The target is a RelE/ParE family toxin from a type II toxin-antitoxin system of Alphaproteobacteria: MRRIIWTDEAVGNLEAIVTYVSAFNPAAARRLADKLVKLADSLAEFSERGRDAGGGLREMTIVWPYILRYRVTSDTVFILRIRHGAREEEENR

The starting binder is an antibody Fv: VH: EVHLQQSGPELVKPGASVKMSCKTSGYTFTYYSMHWMKQSHGKSLEWIGGITPGSGYITYNQKFKVRATLTVGRSSSTAYMDLRSLTSEDSAVYYCVRGRYILLRYFVVWGAGTTVTVSS VL: DIVLTQSPGSLTVSLGQRATISCRASESLDDDGTDYLHWYQQKPGQSPKLLIYRASTLQFGIPARFNGSGSGTDFALTINPVEADDVATYFCQQDNLESVTFGGGTKLEIK

The site is largely helical. The heavy chain meets D8, V11, L14 and their neighbors, while the light chain faces a charged stretch including R30, R31, D34, K38 and D41. Binder residues carry the prefix H: or L:, target residues have none, and numbering runs sequentially along each chain.

Every structure and change in binding here comes from computation, not measurement. Each design adds one mutation to the baseline, the best design so far.

What does L:T34H do to a threonine that hydrogen-bonds to K38?

Prediction: It is expected to hurt. Histidine finds no stable contact, probably because its ring cannot reproduce the geometry of the small hydroxyl group.

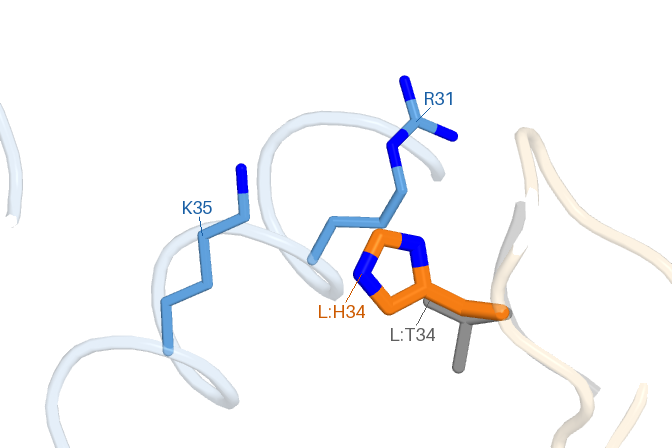
L:T34H near R31 and K35, with the old side chain gray, the new one orange and target residues blue. Dashes in these pictures mark polar contacts in a single prediction; the description keeps to bonds found in a majority of the models.

H:L103 rests against P26. What happens with the larger side chain of H:L103W?

Prediction: The mutation is predicted to be harmless, and the baseline stays. Tryptophan meets the same proline, and nearby H:Y101 picks up contacts with V18 and A29 to no clear benefit.

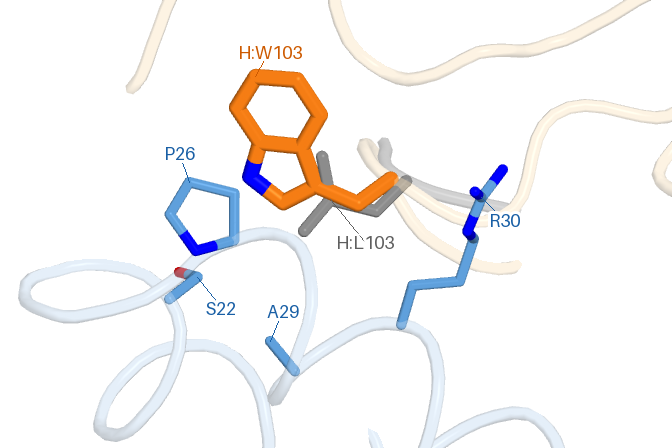
H:L103W beside S22, P26, A29 and R30.

H:Y31 lies against D8 and G12. What if H:Y31F removes its hydroxyl?

Prediction: The modelled interface is about as good as before. The ring now meets W6, V11 and L14. Elsewhere, new salt bridges form while H:T28 loses its hydrogen bond to D8, so gains and losses may cancel.

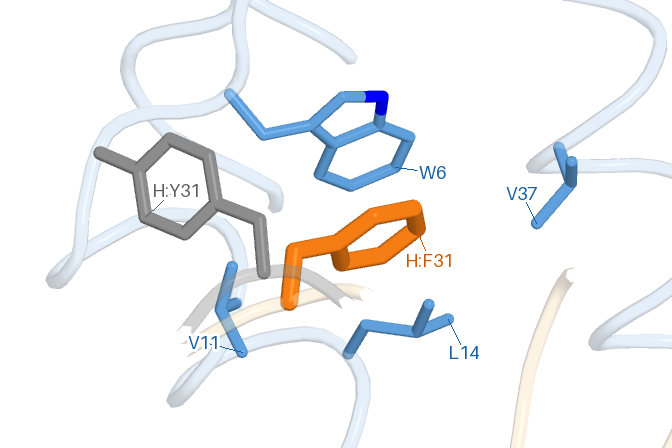
H:Y31F with W6, V11, L14 and V37.

How does H:T28S fare, where threonine hydrogen-bonds to D8?

Prediction: It is expected to make little difference. Serine only grazes D8, which suggests that this hydrogen bond contributes little.

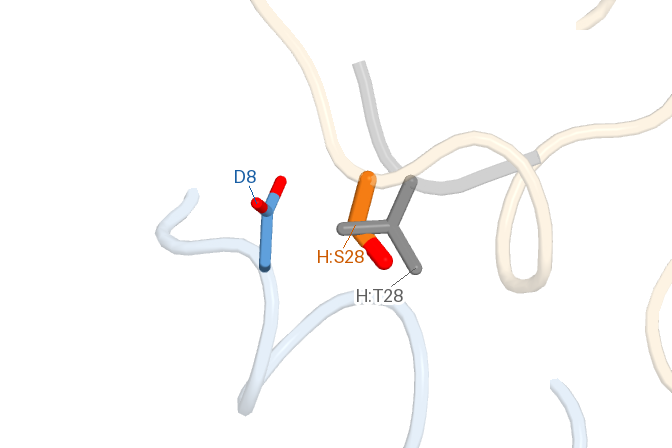
H:T28S next to D8.

L:F60 just reaches R3, on a target strand. What comes of L:F60W?

Prediction: The modelled interface improves, and this design becomes the baseline. Tryptophan settles against R3, plausibly because its broader, electron-rich ring suits arginine's flat, positive head. Across the interface, H:Y32 and H:T28 gain hydrogen bonds with D8.

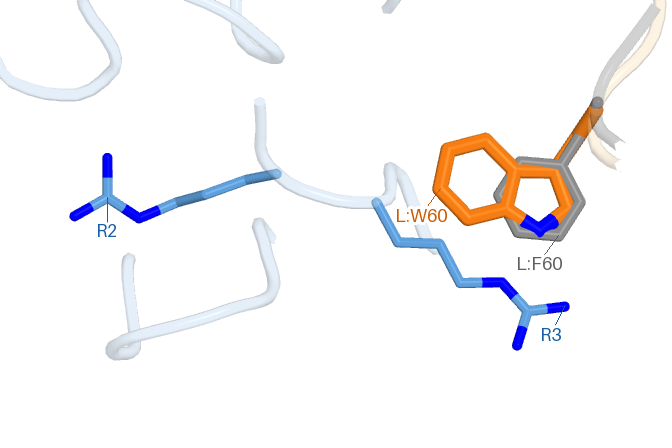
L:F60W beside R2 and R3.

The framework residue L:Y53 hydrogen-bonds to D41. What is the effect of L:Y53L?

Prediction: This mutation is predicted to be harmful. Leucine makes no lasting target contact, and the distant bond from H:Y32 to D8 also disappears. This design alone cannot show whether losing the D41 bond is responsible.

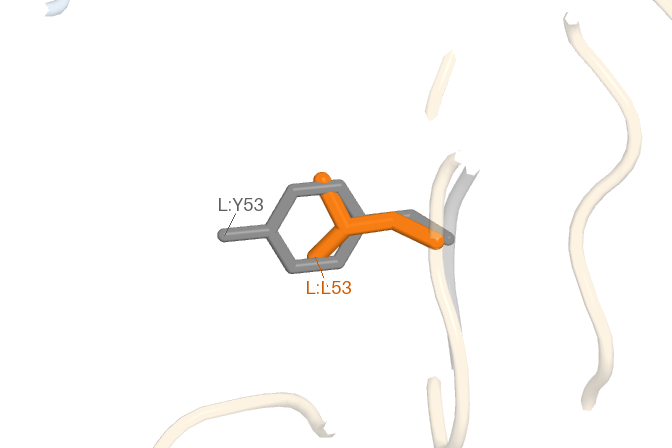
The old and new side chains of L:Y53L.

H:I102, in the third heavy-chain loop, has no stable contact with the target. What if H:I102G removes its side chain?

Prediction: The modelled interface improves greatly, and the mutation joins L:F60W in the baseline. Glycine sits lightly against L14, V18 and A33, while H:Y101 gains packing with W6 and V11, and H:Y31 with V11. Less bulk or a freer backbone probably lets the loop seat its neighbors better.

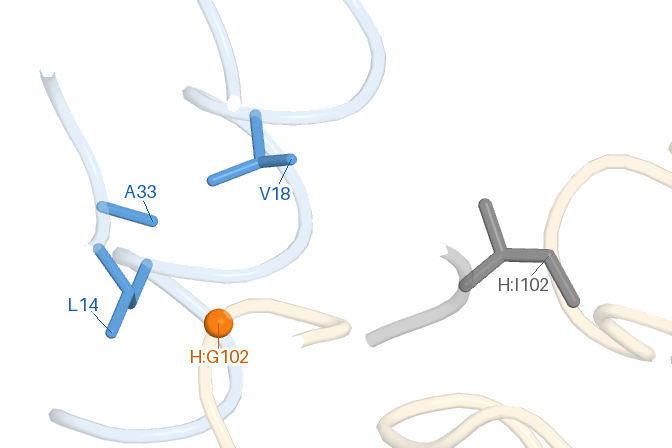
H:I102G near L14, V18 and A33.

H:Y31 now covers D8, V11 and G12. How does H:Y31H compare?

Prediction: Histidine is expected to hurt. It keeps those contacts and even adds hydrogen bonds to D8, though H:L103 loses touch with E15. The new bonds may not repay the cost of burying a smaller, more polar ring.

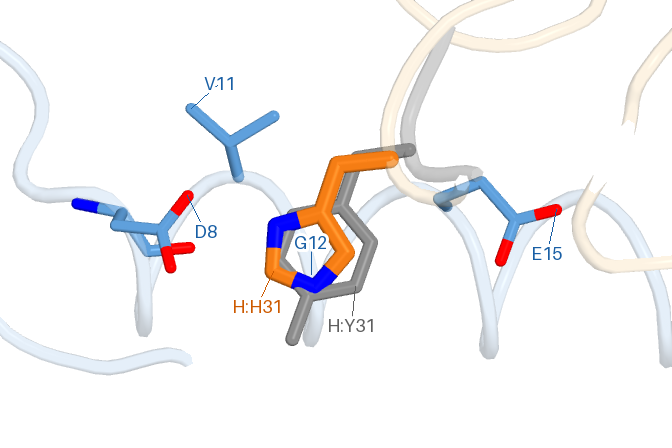
H:Y31H with D8, V11, G12 and E15.

H:Y101 hydrogen-bonds to W6 and nestles among W6, V11 and V37. What does H:Y101I change?

Prediction: Very little, as the swap is predicted to be harmless. Isoleucine keeps the same packing partners without the hydrogen bond, so covering this hydrophobic patch seems to be what matters.

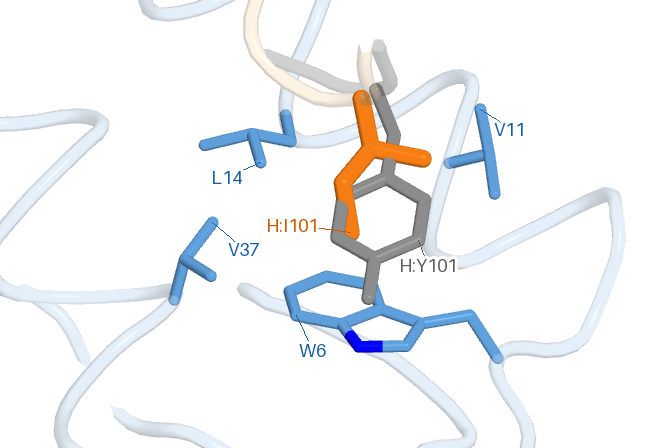
H:Y101I among W6, V11, L14 and V37.

L:L97 leans on A27 and R30. What happens when L:L97N makes it polar?

Prediction: The modelled interface holds level. Asparagine only brushes R30, and L:D95 loses its salt bridge to that arginine. Either these contacts are dispensable or new packing between L:T34 and K38 compensates.

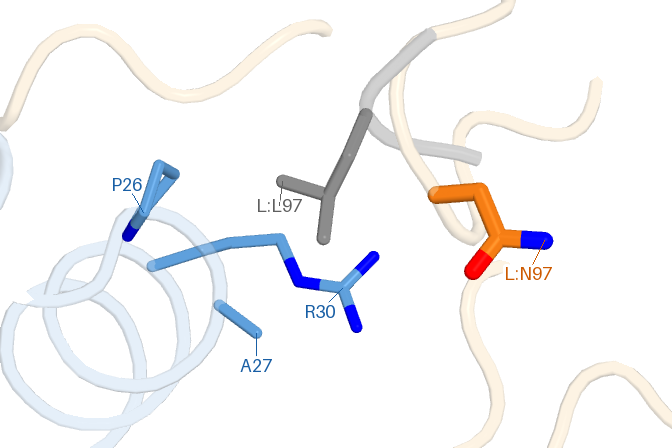
L:L97N beside P26, A27 and R30.

H:Y106 makes only glancing contact with V37. What does a positive charge, H:Y106R, do here?

Prediction: The modelled interface deteriorates sharply. Arginine skims D34 and V37 without forming a salt bridge, and L:T34 loses a hydrogen bond to D34. The charge may be poorly accommodated, or the tyrosine may have been supporting the loop.

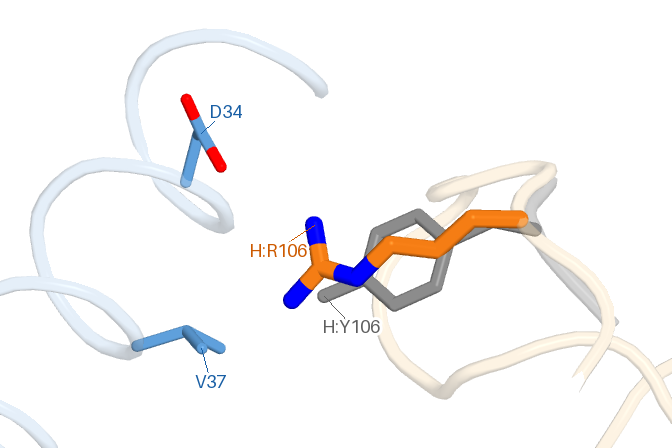
H:Y106R near D34 and V37.

And what if H:Y106K puts lysine in place of that tyrosine at the edge of V37?

Prediction: It is expected to hurt badly too. Lysine has no steady target partner, and H:Y101 loses its packing with W6 and V37. Both results fit a structural role for H:Y106 that a flexible, charged side chain cannot fill.

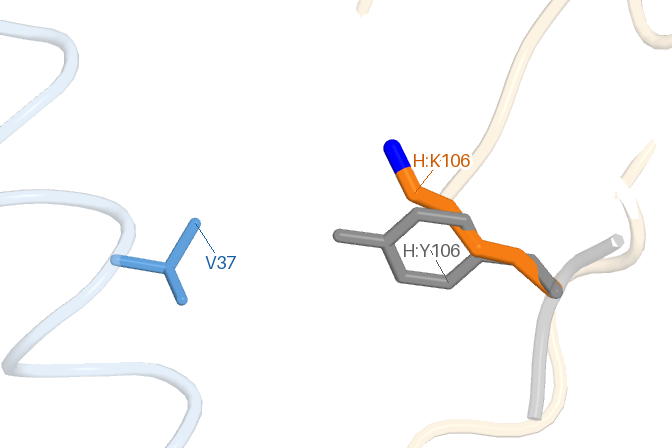
H:Y106K near V37.

H:S55 is just within reach of T19. What follows from H:S55N?

Prediction: The mutation is predicted to be neutral. Asparagine lies against T19 and hydrogen-bonds to it, but this may merely replace bonds that both groups made with water.

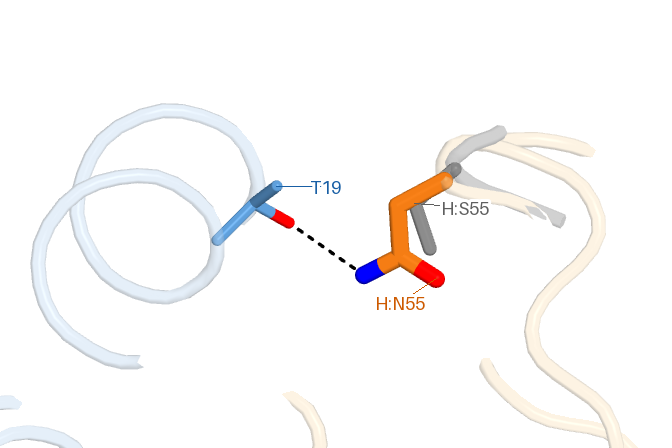
H:S55N next to T19.

Nearby H:T52 makes no consistent target contact in this baseline. How about H:T52N?

Prediction: It is expected neither to help nor to hurt. Asparagine approaches E15 and T19, apparently too loosely to matter.

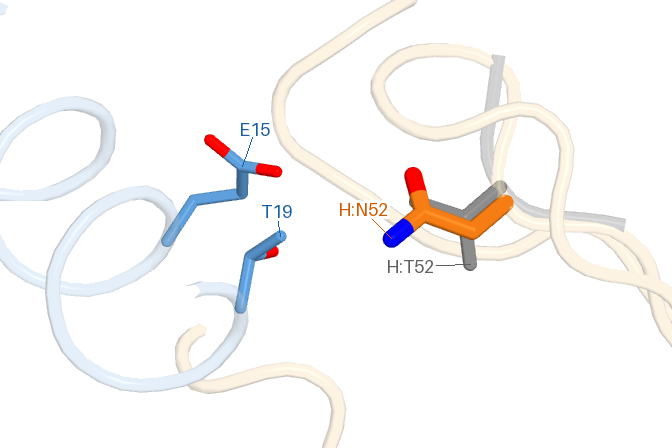
H:T52N near E15 and T19.

H:L103 now sits against E15 and V18. What does H:L103Y bring?

Prediction: The change is predicted to be harmless, with no clear gain. Tyrosine hydrogen-bonds to E15 but gives up the V18 packing, which looks like an even trade.

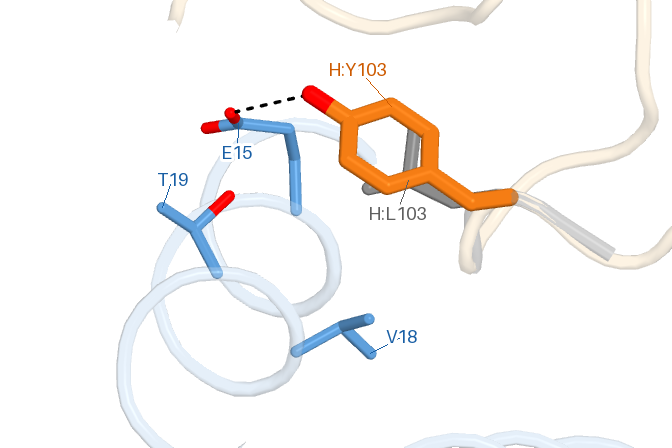
H:L103Y with E15, V18 and T19.

What if H:Y31D replaces the ring over D8, V11 and G12 with a short acid?

Prediction: It is predicted to be very harmful. Aspartate retains only the V11 contact. The likely costs are lost aromatic surface and a negative charge near the acidic D8 and E15.

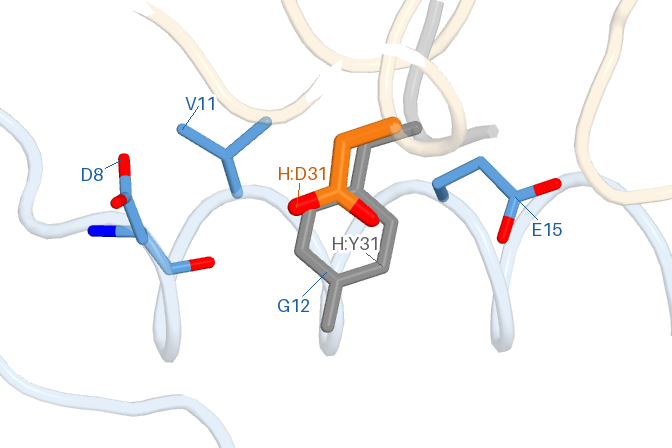
H:Y31D with D8, V11, G12 and E15.

L:Y53 still hydrogen-bonds to D41. What happens when L:Y53G deletes the side chain?

Prediction: The modelled interface fares about the same, although glycine makes no stable target contact. The D41 bond therefore seems dispensable. The earlier penalty for leucine may reflect its branched shape or the different baseline, and the contacts do not settle which.

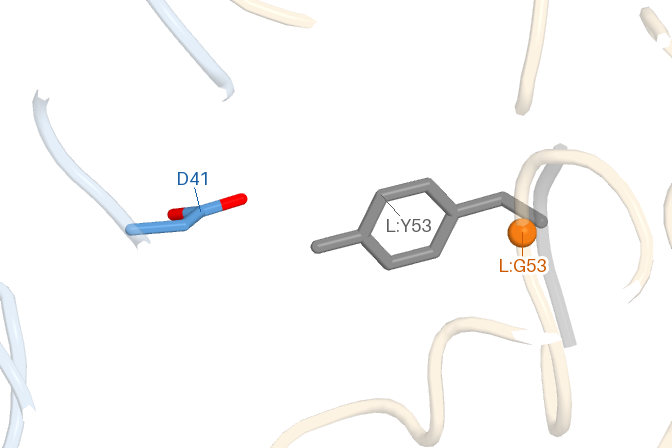
L:Y53G near D41.

The best design carries L:F60W and H:I102G. Its interface is confidently modelled, and it is predicted to bind far better than the start.

Its sequence is: VH: EVHLQQSGPELVKPGASVKMSCKTSGYTFTYYSMHWMKQSHGKSLEWIGGITPGSGYITYNQKFKVRATLTVGRSSSTAYMDLRSLTSEDSAVYYCVRGRYGLLRYFVVWGAGTTVTVSS VL: DIVLTQSPGSLTVSLGQRATISCRASESLDDDGTDYLHWYQQKPGQSPKLLIYRASTLQWGIPARFNGSGSGTDFALTINPVEADDVATYFCQQDNLESVTFGGGTKLEIK

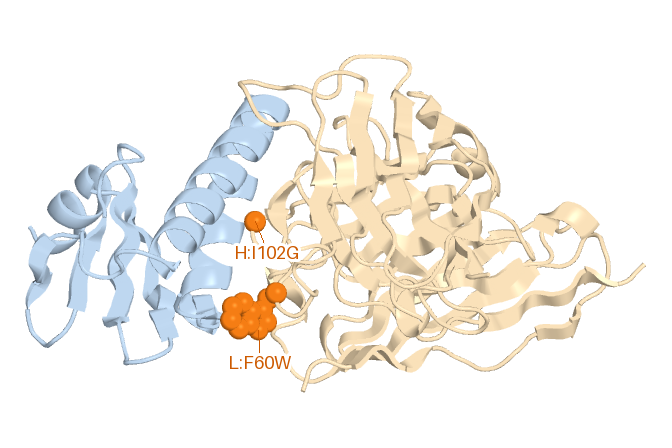
The final complex, with the target pale blue, the binder pale orange and the mutations L:F60W and H:I102G as orange spheres.

Against this target, the predictions favor hydrophobic cover for W6, V11 and V37, from either tyrosine or isoleucine at H:101, with glycine next door at H:102. They favor tyrosine or phenylalanine at H:31, tryptophan at L:60 against R3, and keeping tyrosine at H:106. On the charged stretch, the best model pairs L:D31 with R30 and R31, L:D32 with K35, and L:R54 with D34 and D41, though those positions were not mutated. The small, polar L:T34 beside K38 appears worth keeping.

The predictions argue against histidine or especially aspartate at H:31, a positive charge at H:106, histidine at L:34 and leucine at L:53. Extra hydrogen bonds to E15 or T19 bring no clear benefit, so the modelled gains seem to come mainly from a closer fit.